# An antibody Fv against a Roadblock/LAMTOR2 domain

The target, from a bacterial Roadblock/LAMTOR2 domain-containing protein: MANLNEVCQNIVSDVQDALACGVVDLNTGMMMGVHHTVPYFTQSYLDAVAAAAVEMMRGKTVRRVEQLISKHRGVETKEVFEEIFINSANVFHFMALIRAKQSLVVLVTKKTTNQGMGWASLRASMDDIIAALP

The starting Fv: VH: QVQLVQSGAEVKKPGASVKVSCKASGYTKNFRYIHWVRQAPGQGLEWMGRISLVVGVTKYAPRLQDRVTMTRDTSTSTVYMELSSLRSEDTAVYYCARLASILRKPENLEDYWGQGTTVTVSS VL: DVVMTQSPLSLPVTLGQPASISCKSSQSLFLPGVGNYFNWFQQRPGQSPRRLIYKGSDRDSGVPDRFSGSGSGTDFTLKISRVEAEDVGVYYCMQDLQPPYTFGQGTRLEIK

Folding the sequences together gives this model.
């Protein structure tokens, strides 16, 4: 059985400018696997980041907007976000949905990385991440 | 010192299978995939597939996917390539290789090749 | 499948003279922000292949500076500024943008 923490470790050790990689269960908000090189990323910090990621992907506000769009279009619009990019003061976040596993992969990099490189690196790792998810 | 060491030469009859091993020694924790590439006598290089060293997920060349199986033994740092239903055109030198992606850190961009394993398929 | 087409397939060269090998891909190998998923390999007689160039133009570790790669997208060139005896062998281009990864037919470099 593959170990998701080892997959995350391999990604962070291999990907240029990578600081952290984590996988969040979108149904429970739990961190399914994680690796980082940042000393101040305590477990409580990582738990808060996971909860925030769930809110950004499928929180109450997102669901309300999707309900209004569904009514307007006459077609159900639900859980439609697939990727999120966050450019913060010190880091980039690349987030991608694994719909089959209801999980979100988060790759955190320094802002010295090229955004195209960040997305390419995350997408190239998806098969390994999927294989390591229960 | 990183090395990929392959099993010895094989002679097989048509219809048989062959299983070639590739043992990684040295510091290889930054390897993600081992690739297999073959070369028929006097011919060019043909990519056969790859296997993930972390999770064992494989990707095969479509021409070979019905006959090739790649596996790993993490306890011995060894990968295997098995080719079934052998034909005379499968006569080739089979290489395992670590082919670094350009997405990797500069220090992880080094390629490593096994010495090659000659497989001869003849009646 | 991405088709890689090399020319020439046979390249006799006088020692000390330049050599040039062309490779064309059937589709662009360039990804913005990353570069070109294009490689040059050298295979000396009786040896395993060795990578010379990655990203179309970057020399691998330990590769002499007489080897240079150029081009982008679909058209790539390997140049050897002054051919030495040790350069005899077959040169392959290769794309690693998408599986199946594919090689050109090879260019056999020989000394006249």
């Amino acid at each position: 059985m593959a170990n998701l923490n080892e997959v995350c470790q391999n990604i962070v050790s291999d990907v240029q400018d990578a600081l952290a990689c984590g996988v969040v269960d979108l149904n429970t908000g739990m961190m399914m696997g994680v690796h980082h090189t940042v000393p101040y990323f305590t477990q409580s910090y990582l738990d808060a980041v996971a909860a925030a990621a769930v809110e950004m992907m499928r929180g109450k506000t997102v669901r309300r907007v999707e309900q209004l769009i569904s009514k307007h279009r006459g077609v159900e619009t639900k859980e439609v976000f697939e990727e999120i990019f966050i450019n913060s003061a010190n880091v980039f976040h690349f987030m991608a949905l694994i719909r089959a596993k209801q999980s979100l992969v988060v790759l955190v990099t320094k802002k010295t990385t090229n955004q195209g490189m960040g997305w390419a690196s995350l997408r190239a790792s998806m098969d390994d991440i999927i294989a390591a998810l229960p | 010192q990183v090395q990929l060491v392959q099993s010895g030469a094989e002679v097989k009859k048509p219809g048989a299978s062959v299983k070639v091993s590739c043992k990684a020694s040295g510091y290889t924790k930054n390897f993600r995939y081992i690739h297999w590439v073959r070369q028929a006598p006097g011919q060019g290089l043909e990519w056969m597939g790859r296997i993930s060293l972390v999770v064992g997920v494989t990707k095969y060349a479509p021409r070979l996917q019905d006959r090739v199986t790649m596996t790993r033994d993490t306890s011995t740092s060894t990968v295997y390539m098995e080719l079934s239903s052998l034909r005379s055109e499968d006569t080739a030198v089979y290489y395992c290789a670590r082919l670094a992606s350009i997405l990797r850190k500069p220090e992880n961009l080094e390629d490593y090749w096994g010495q090659g394993t000659t497989v001869t398929v003849s009646s | 499948d991405v088709v890689m087409t090399q020319s020439p397939l046979s390249l006799p060269v006088t020692l000390g003279q330049p050599a040039s090998i062309s490779c064309k891909s059937s589709q662009s190998l360039f990804l913005p922000g990353v570069g070109n998923y294009f490689n040059w390999f050298q295979q000396r007689p009786g040896q395993s292949p060795r990578r010379l160039i990655y990203k179309g133009s970057d020399r691998d570790s330990g590769v002499p500076d007489r080897f240079s790669g150029s081009g982008s997208g679909t058209d790539f060139t390997l140049k050897i500024s002054r051919v030495e005896a040790e350069d005899v062998g077959v040169y392959y281009c290769m794309q690693d943008l998408q599986p199946p990864y594919t090689f050109g037919q090879g260019t056999r470099l020989e000394i006249k």

Numbering is sequential along each chain. Binder residues carry VH or VL, and unprefixed residues belong to the target. All structures and outcomes here were model predictions, not experimental results.

The site was mostly helical. One helix presented N10, S13 and D14 and ran into a loop at V15 and Q16. Another offered a hydrophobic patch at M117 and A120, then the acidic D127 and D128. Initially, VH R32 and CDR-H3 converged on D14, VH V55 lay against D128, and VH L103 and VL V34 covered M117. Each round altered the parent, meaning the best design so far.

## The loops around D14 and D128

Round 1 introduced VH N108Y, and the predicted effect on binding was neutral, so the parent stayed. The asparagine had hydrogen-bonded to D14, whereas the tyrosine only grazed S13 and D14. VH R32 traded its bond to S125 for one to S13 and settled against N10, while VH V54 lost its packing. These shifts may have offset one another.

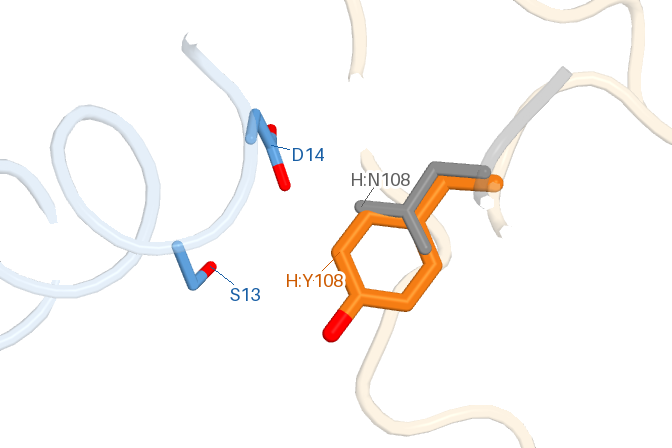
VH N108Y beside S13 and D14, with the old side chain gray, the new one orange and target residues blue. In every panel, a dashed line is a polar contact in that particular model; the discussion ignores those that don't recur across predictions.

In round 2 the binder was altered by VH S52H/VL P32L, and its modelled grip loosened greatly. The original residues had only brushed D128 and G116, respectively. The variant could not be placed reliably, so contacts did not reveal which substitution mattered.

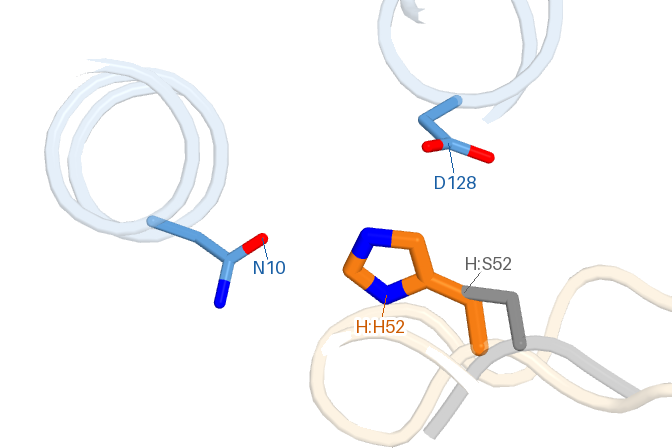
VH S52H with N10 and D128.

Round 3's variant, VH R32L/K59Y, had far lower predicted affinity than the parent. VH R32 had hydrogen-bonded to N10 and S125 and formed a salt bridge with D14, while VH K59 had scarcely reached D127. No dependable pose emerged. Leucine cannot supply the arginine's polar bonds, making it the likelier culprit, though it was not tested alone.

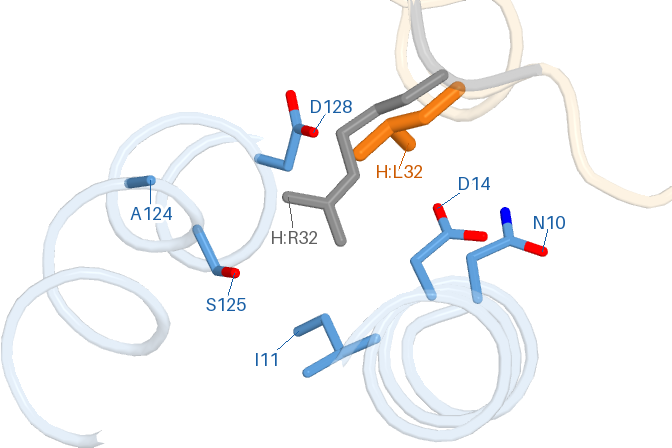
VH R32L among N10, D14, S125 and D128.

With VH V55E swapped in for round 4, the Fv ended up a much weaker predicted binder. Valine had rested against A2, D128 and A131. The variant had no settled pose, but repulsion between the new carboxylate and D128 was a plausible cause.

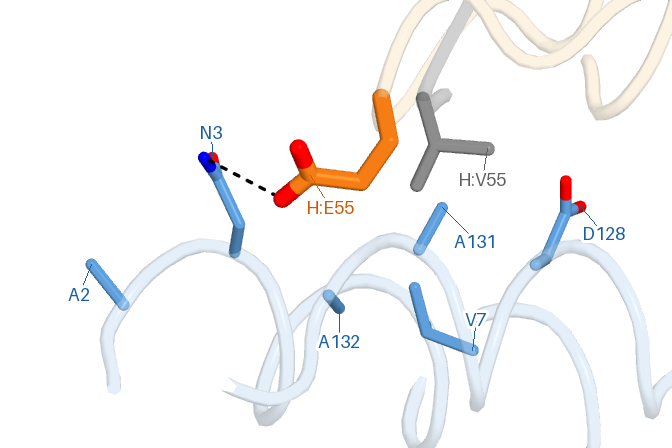
VH V55E near A2, D128 and A131.

When VH S52R/R104H/K105F/N108G went ahead in round 5, the parent remained by far the better computed binder. VH S52 had been marginal at D128, but the other three had held D14: VH R104 by a salt bridge, VH K105 through its backbone and VH N108 by a hydrogen bond. Disturbing that cluster may have been costly, although the variant's position was too uncertain to tell.

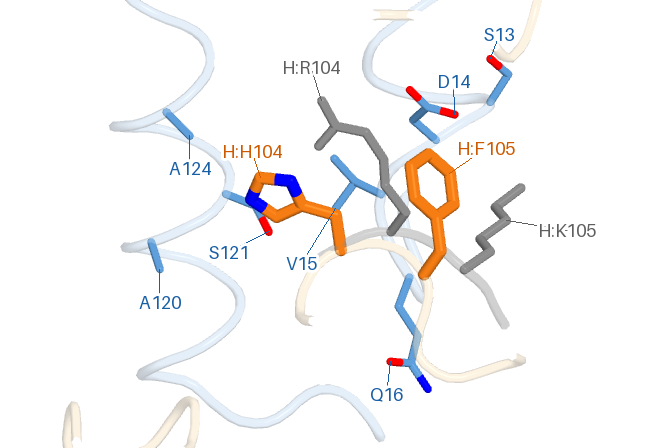
VH R104H/K105F laid onto the parent's pose, with S13, D14, V15 and Q16.

Round 6 brought VH V55T, whose predicted effect was strongly favorable, and this design became the parent. Threonine kept valine's packing against D128 and A131, gave up A2 and added a hydrogen bond to D128. Around it, VH S52 also bonded to D128, VH R50 formed a salt bridge with D127, and VH V57 leaned on D127. Threonine has nearly valine's shape, so it probably fitted the same space while offering the carboxylate a donor, which neither valine nor charged glutamate could do.

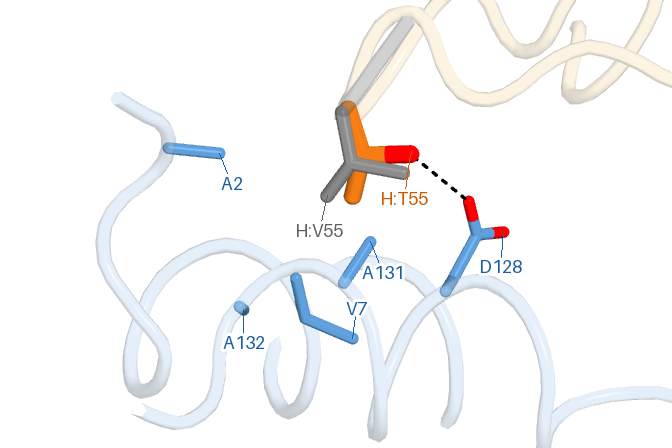
VH V55T near A2, D128 and A131.

## CDR-H3, CDR-H1 and the two helices

In round 7 the binder was altered by VH K29S/L53V/L103F/R104S, which tightened its modelled grip, and all four were carried forward. Where leucine had touched M117 and A120, VH F103 lay across V15, A120, S121 and A124 and paired its backbone with that of Q16. VH S104 replaced the arginine's salt bridge to D14 with a hydrogen bond. D14 also lost its bridge to VH R32 but gained one to VH R98.

Elsewhere, VH P106 came against Q16 and VL V34 against G116. VH S29 remained peripheral, and VH V53, like its predecessor, made no lasting contact. A reseated CDR-H3 could explain the gain, but no single substitution could be credited.

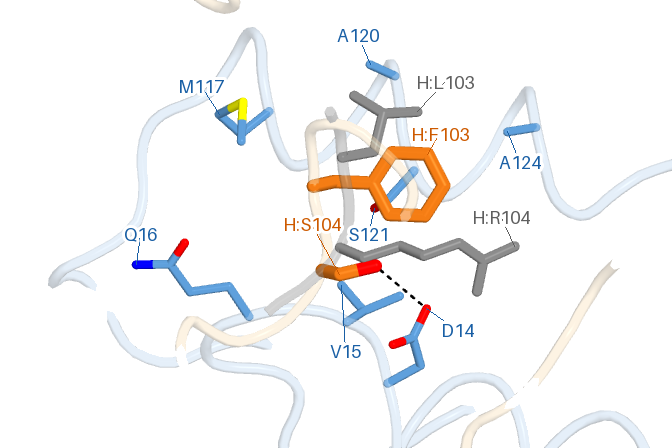
VH L103F/R104S with D14, Q16, M117, A120 and A124.

Round 8's variant, VH F31T/VL D60L, had higher predicted affinity and became the parent. Direct contacts explained little: VH position 31 kept its backbone hydrogen bond to N10, and VL position 60 stayed off the target. However, VH S29 now packed against Q9 and bonded to N10 and S13, while VH F103 released V15 and VL V34 released G116. CDR-H1 may simply have sat better along the helix.

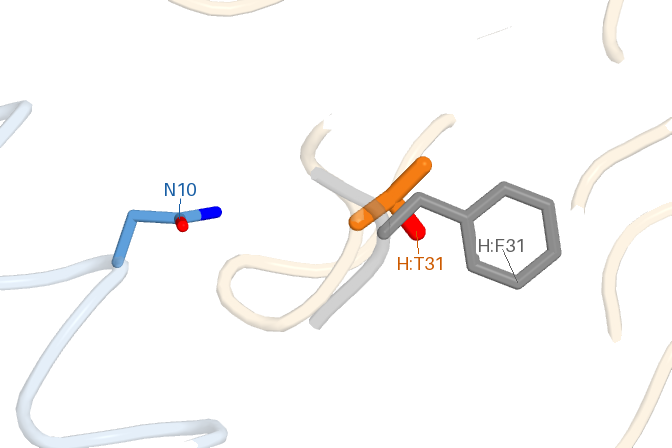
VH F31T beside N10.

With VH R32K/T55K/R98D and VL V34T swapped in for round 9, the Fv came out a far weaker binder in the model. It adopted a different pose. VH K32 kept none of the arginine's contacts, which by then included a salt bridge to D128, and VH D98 lost what had become a faint touch on D14. VL T34 met N5 instead of M117. VH K55 did pair with D128, but that did not rescue the combination.

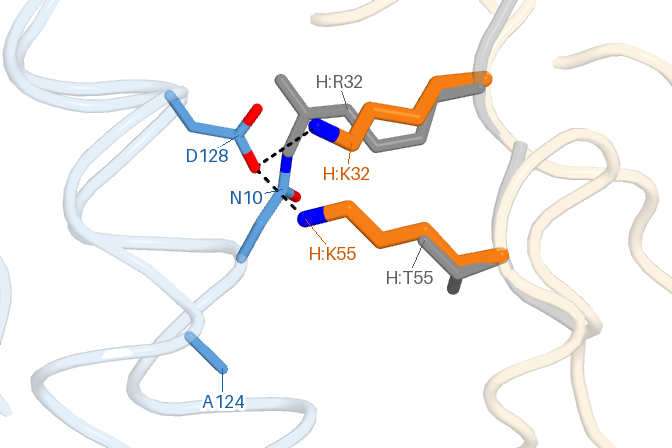
VH R32K/T55K with N10, A124 and D128, the parent laid onto the new pose.

When the reversion VH F103L went ahead in round 10, the variant about matched the parent in predicted binding, and phenylalanine was retained. Leucine kept the backbone bond to Q16 and the packing against M117 and A120, though it no longer covered S121 or A124. VH S29 also left Q9, and VH R32 lost its bridge to D128. The aromatic ring therefore seemed dispensable in this background.

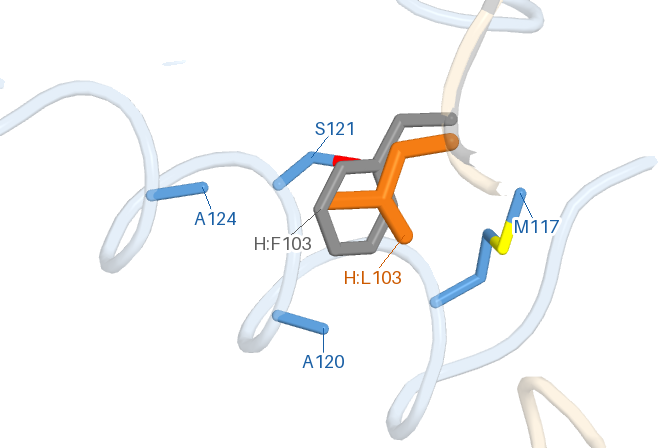
VH F103L with M117, A120, S121 and A124.

Round 11 introduced VH K105P, with a strongly unfavorable computed effect on binding. Lysine had hydrogen-bonded to the backbone of V12 and S13, packed along S13 to V15, and made a main-chain bond with D14. The variant gave no trustworthy pose. Proline lacks both an amide hydrogen and a long, charged side chain, and it constrains the loop, so any of these differences might have mattered.

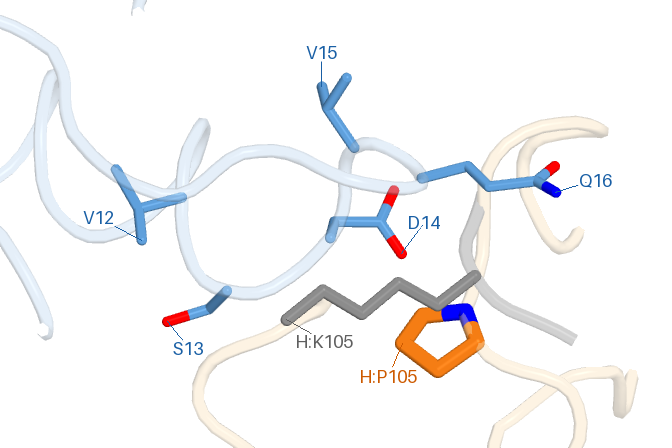
VH K105P laid onto the parent's pose, alongside V12 through Q16.

## CDR-H1 at N10 and CDR-L1 at M117

In round 12 the binder was altered by VH N30Y/T31L/R32I/Y33R, and its predicted grip loosened. VH Y30 kept D14 but not S13. VH L31 and VH I32 disengaged, giving up bonds to N10, S125 and D128, and VH S29 came away from Q9 and N10. VH R33 turned the tyrosine's hydrogen bond with D128 into a salt bridge and reached the A124 backbone, apparently too little compensation.

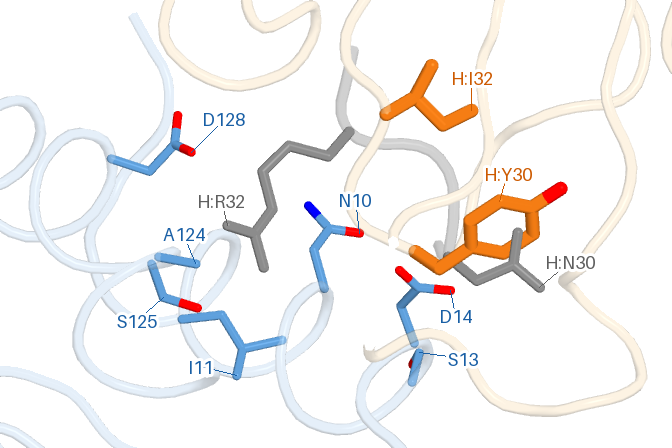
VH N30Y/R32I with N10, S13, D14, S125 and D128.

Round 13's variant, VH R32Y/VL V34Y, had much lower computed affinity than the parent. It replaced both the arginine linking N10 to S125 and D128 and the valine on M117. With no convincing placement for the Fv, the tyrosines' contacts could not be read.

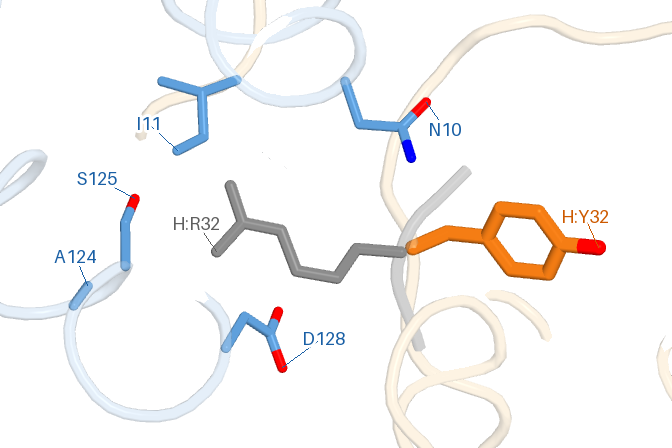
VH R32Y with N10, S125 and D128.

With VH R32Y swapped in alone for round 14, the Fv ended up a weaker predicted binder. Tyrosine made no stable contact, and VH S29 lost its hold on Q9, N10 and S13. Arginine thus appeared both to span the helices and to steady CDR-H1. The drop was smaller than in round 13, suggesting that VL V34Y had added to the damage there.

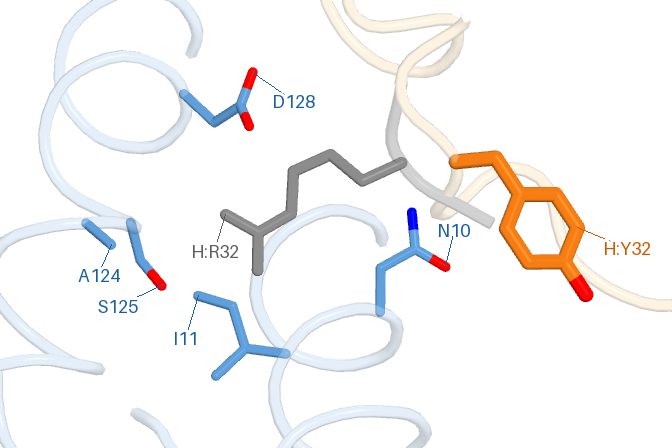
VH R32Y among N10, I11, A124, S125 and D128.

When VL V34K went ahead in round 15, the parent was predicted to remain much the better binder. Lysine still lay against M117 and even reached A120, but VL G33 lost its backbone hydrogen bond to N114, and VH V54 left E6. A long, charged side chain probably suited this hydrophobic patch poorly and displaced the loop.

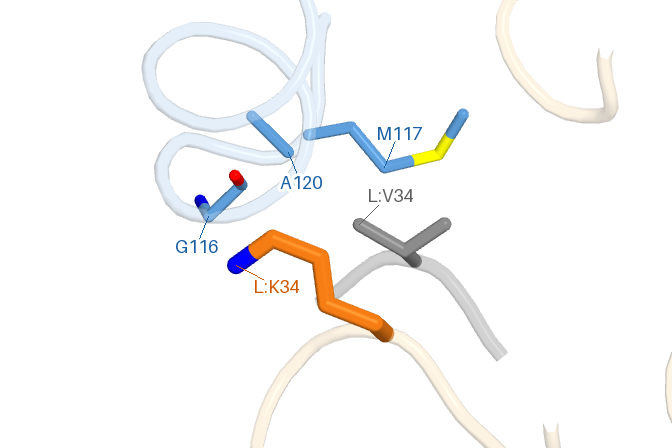
VL V34K with G116, M117 and A120.

## The interface as a whole

The best design was that of round 8, predicted to bind far better than the start. It carried VH K29S/F31T/L53V/V55T/L103F/R104S and VL D60L.

Its sequence: VH: QVQLVQSGAEVKKPGASVKVSCKASGYTSNTRYIHWVRQAPGQGLEWMGRISVVTGVTKYAPRLQDRVTMTRDTSTSTVYMELSSLRSEDTAVYYCARLASIFSKPENLEDYWGQGTTVTVSS VL: DVVMTQSPLSLPVTLGQPASISCKSSQSLFLPGVGNYFNWFQQRPGQSPRRLIYKGSDRLSGVPDRFSGSGSGTDFTLKISRVEAEDVGVYYCMQDLQPPYTFGQGTRLEIK

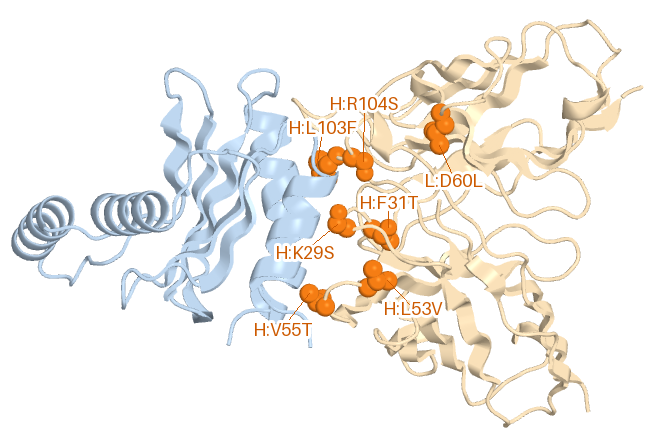
The final complex, with the target pale blue, the binder pale orange and side chains that differ from the start as orange spheres.

The predictions favored hydrogen-bond donors around the target's aspartates. The clearest case was threonine at VH 55, which engaged D128 alongside VH S52 and VH Y33. Arginine was preferred at VH 32, linking N10 with S125 and D128, while VH S29 lined the N10 helix. VH S104, VH K105 and VH N108 surrounded D14, although the last tolerated tyrosine. Over M117 and A120, the models favored hydrophobic side chains: leucine or phenylalanine at VH 103, and compact valine at VL 34.

They disfavored glutamate at VH 55, proline at VH 105, lysine at VL 34 and every variant that replaced VH R32. An added salt bridge or extra packing was no assurance of better predicted binding when neighboring loops lost their hydrogen bonds.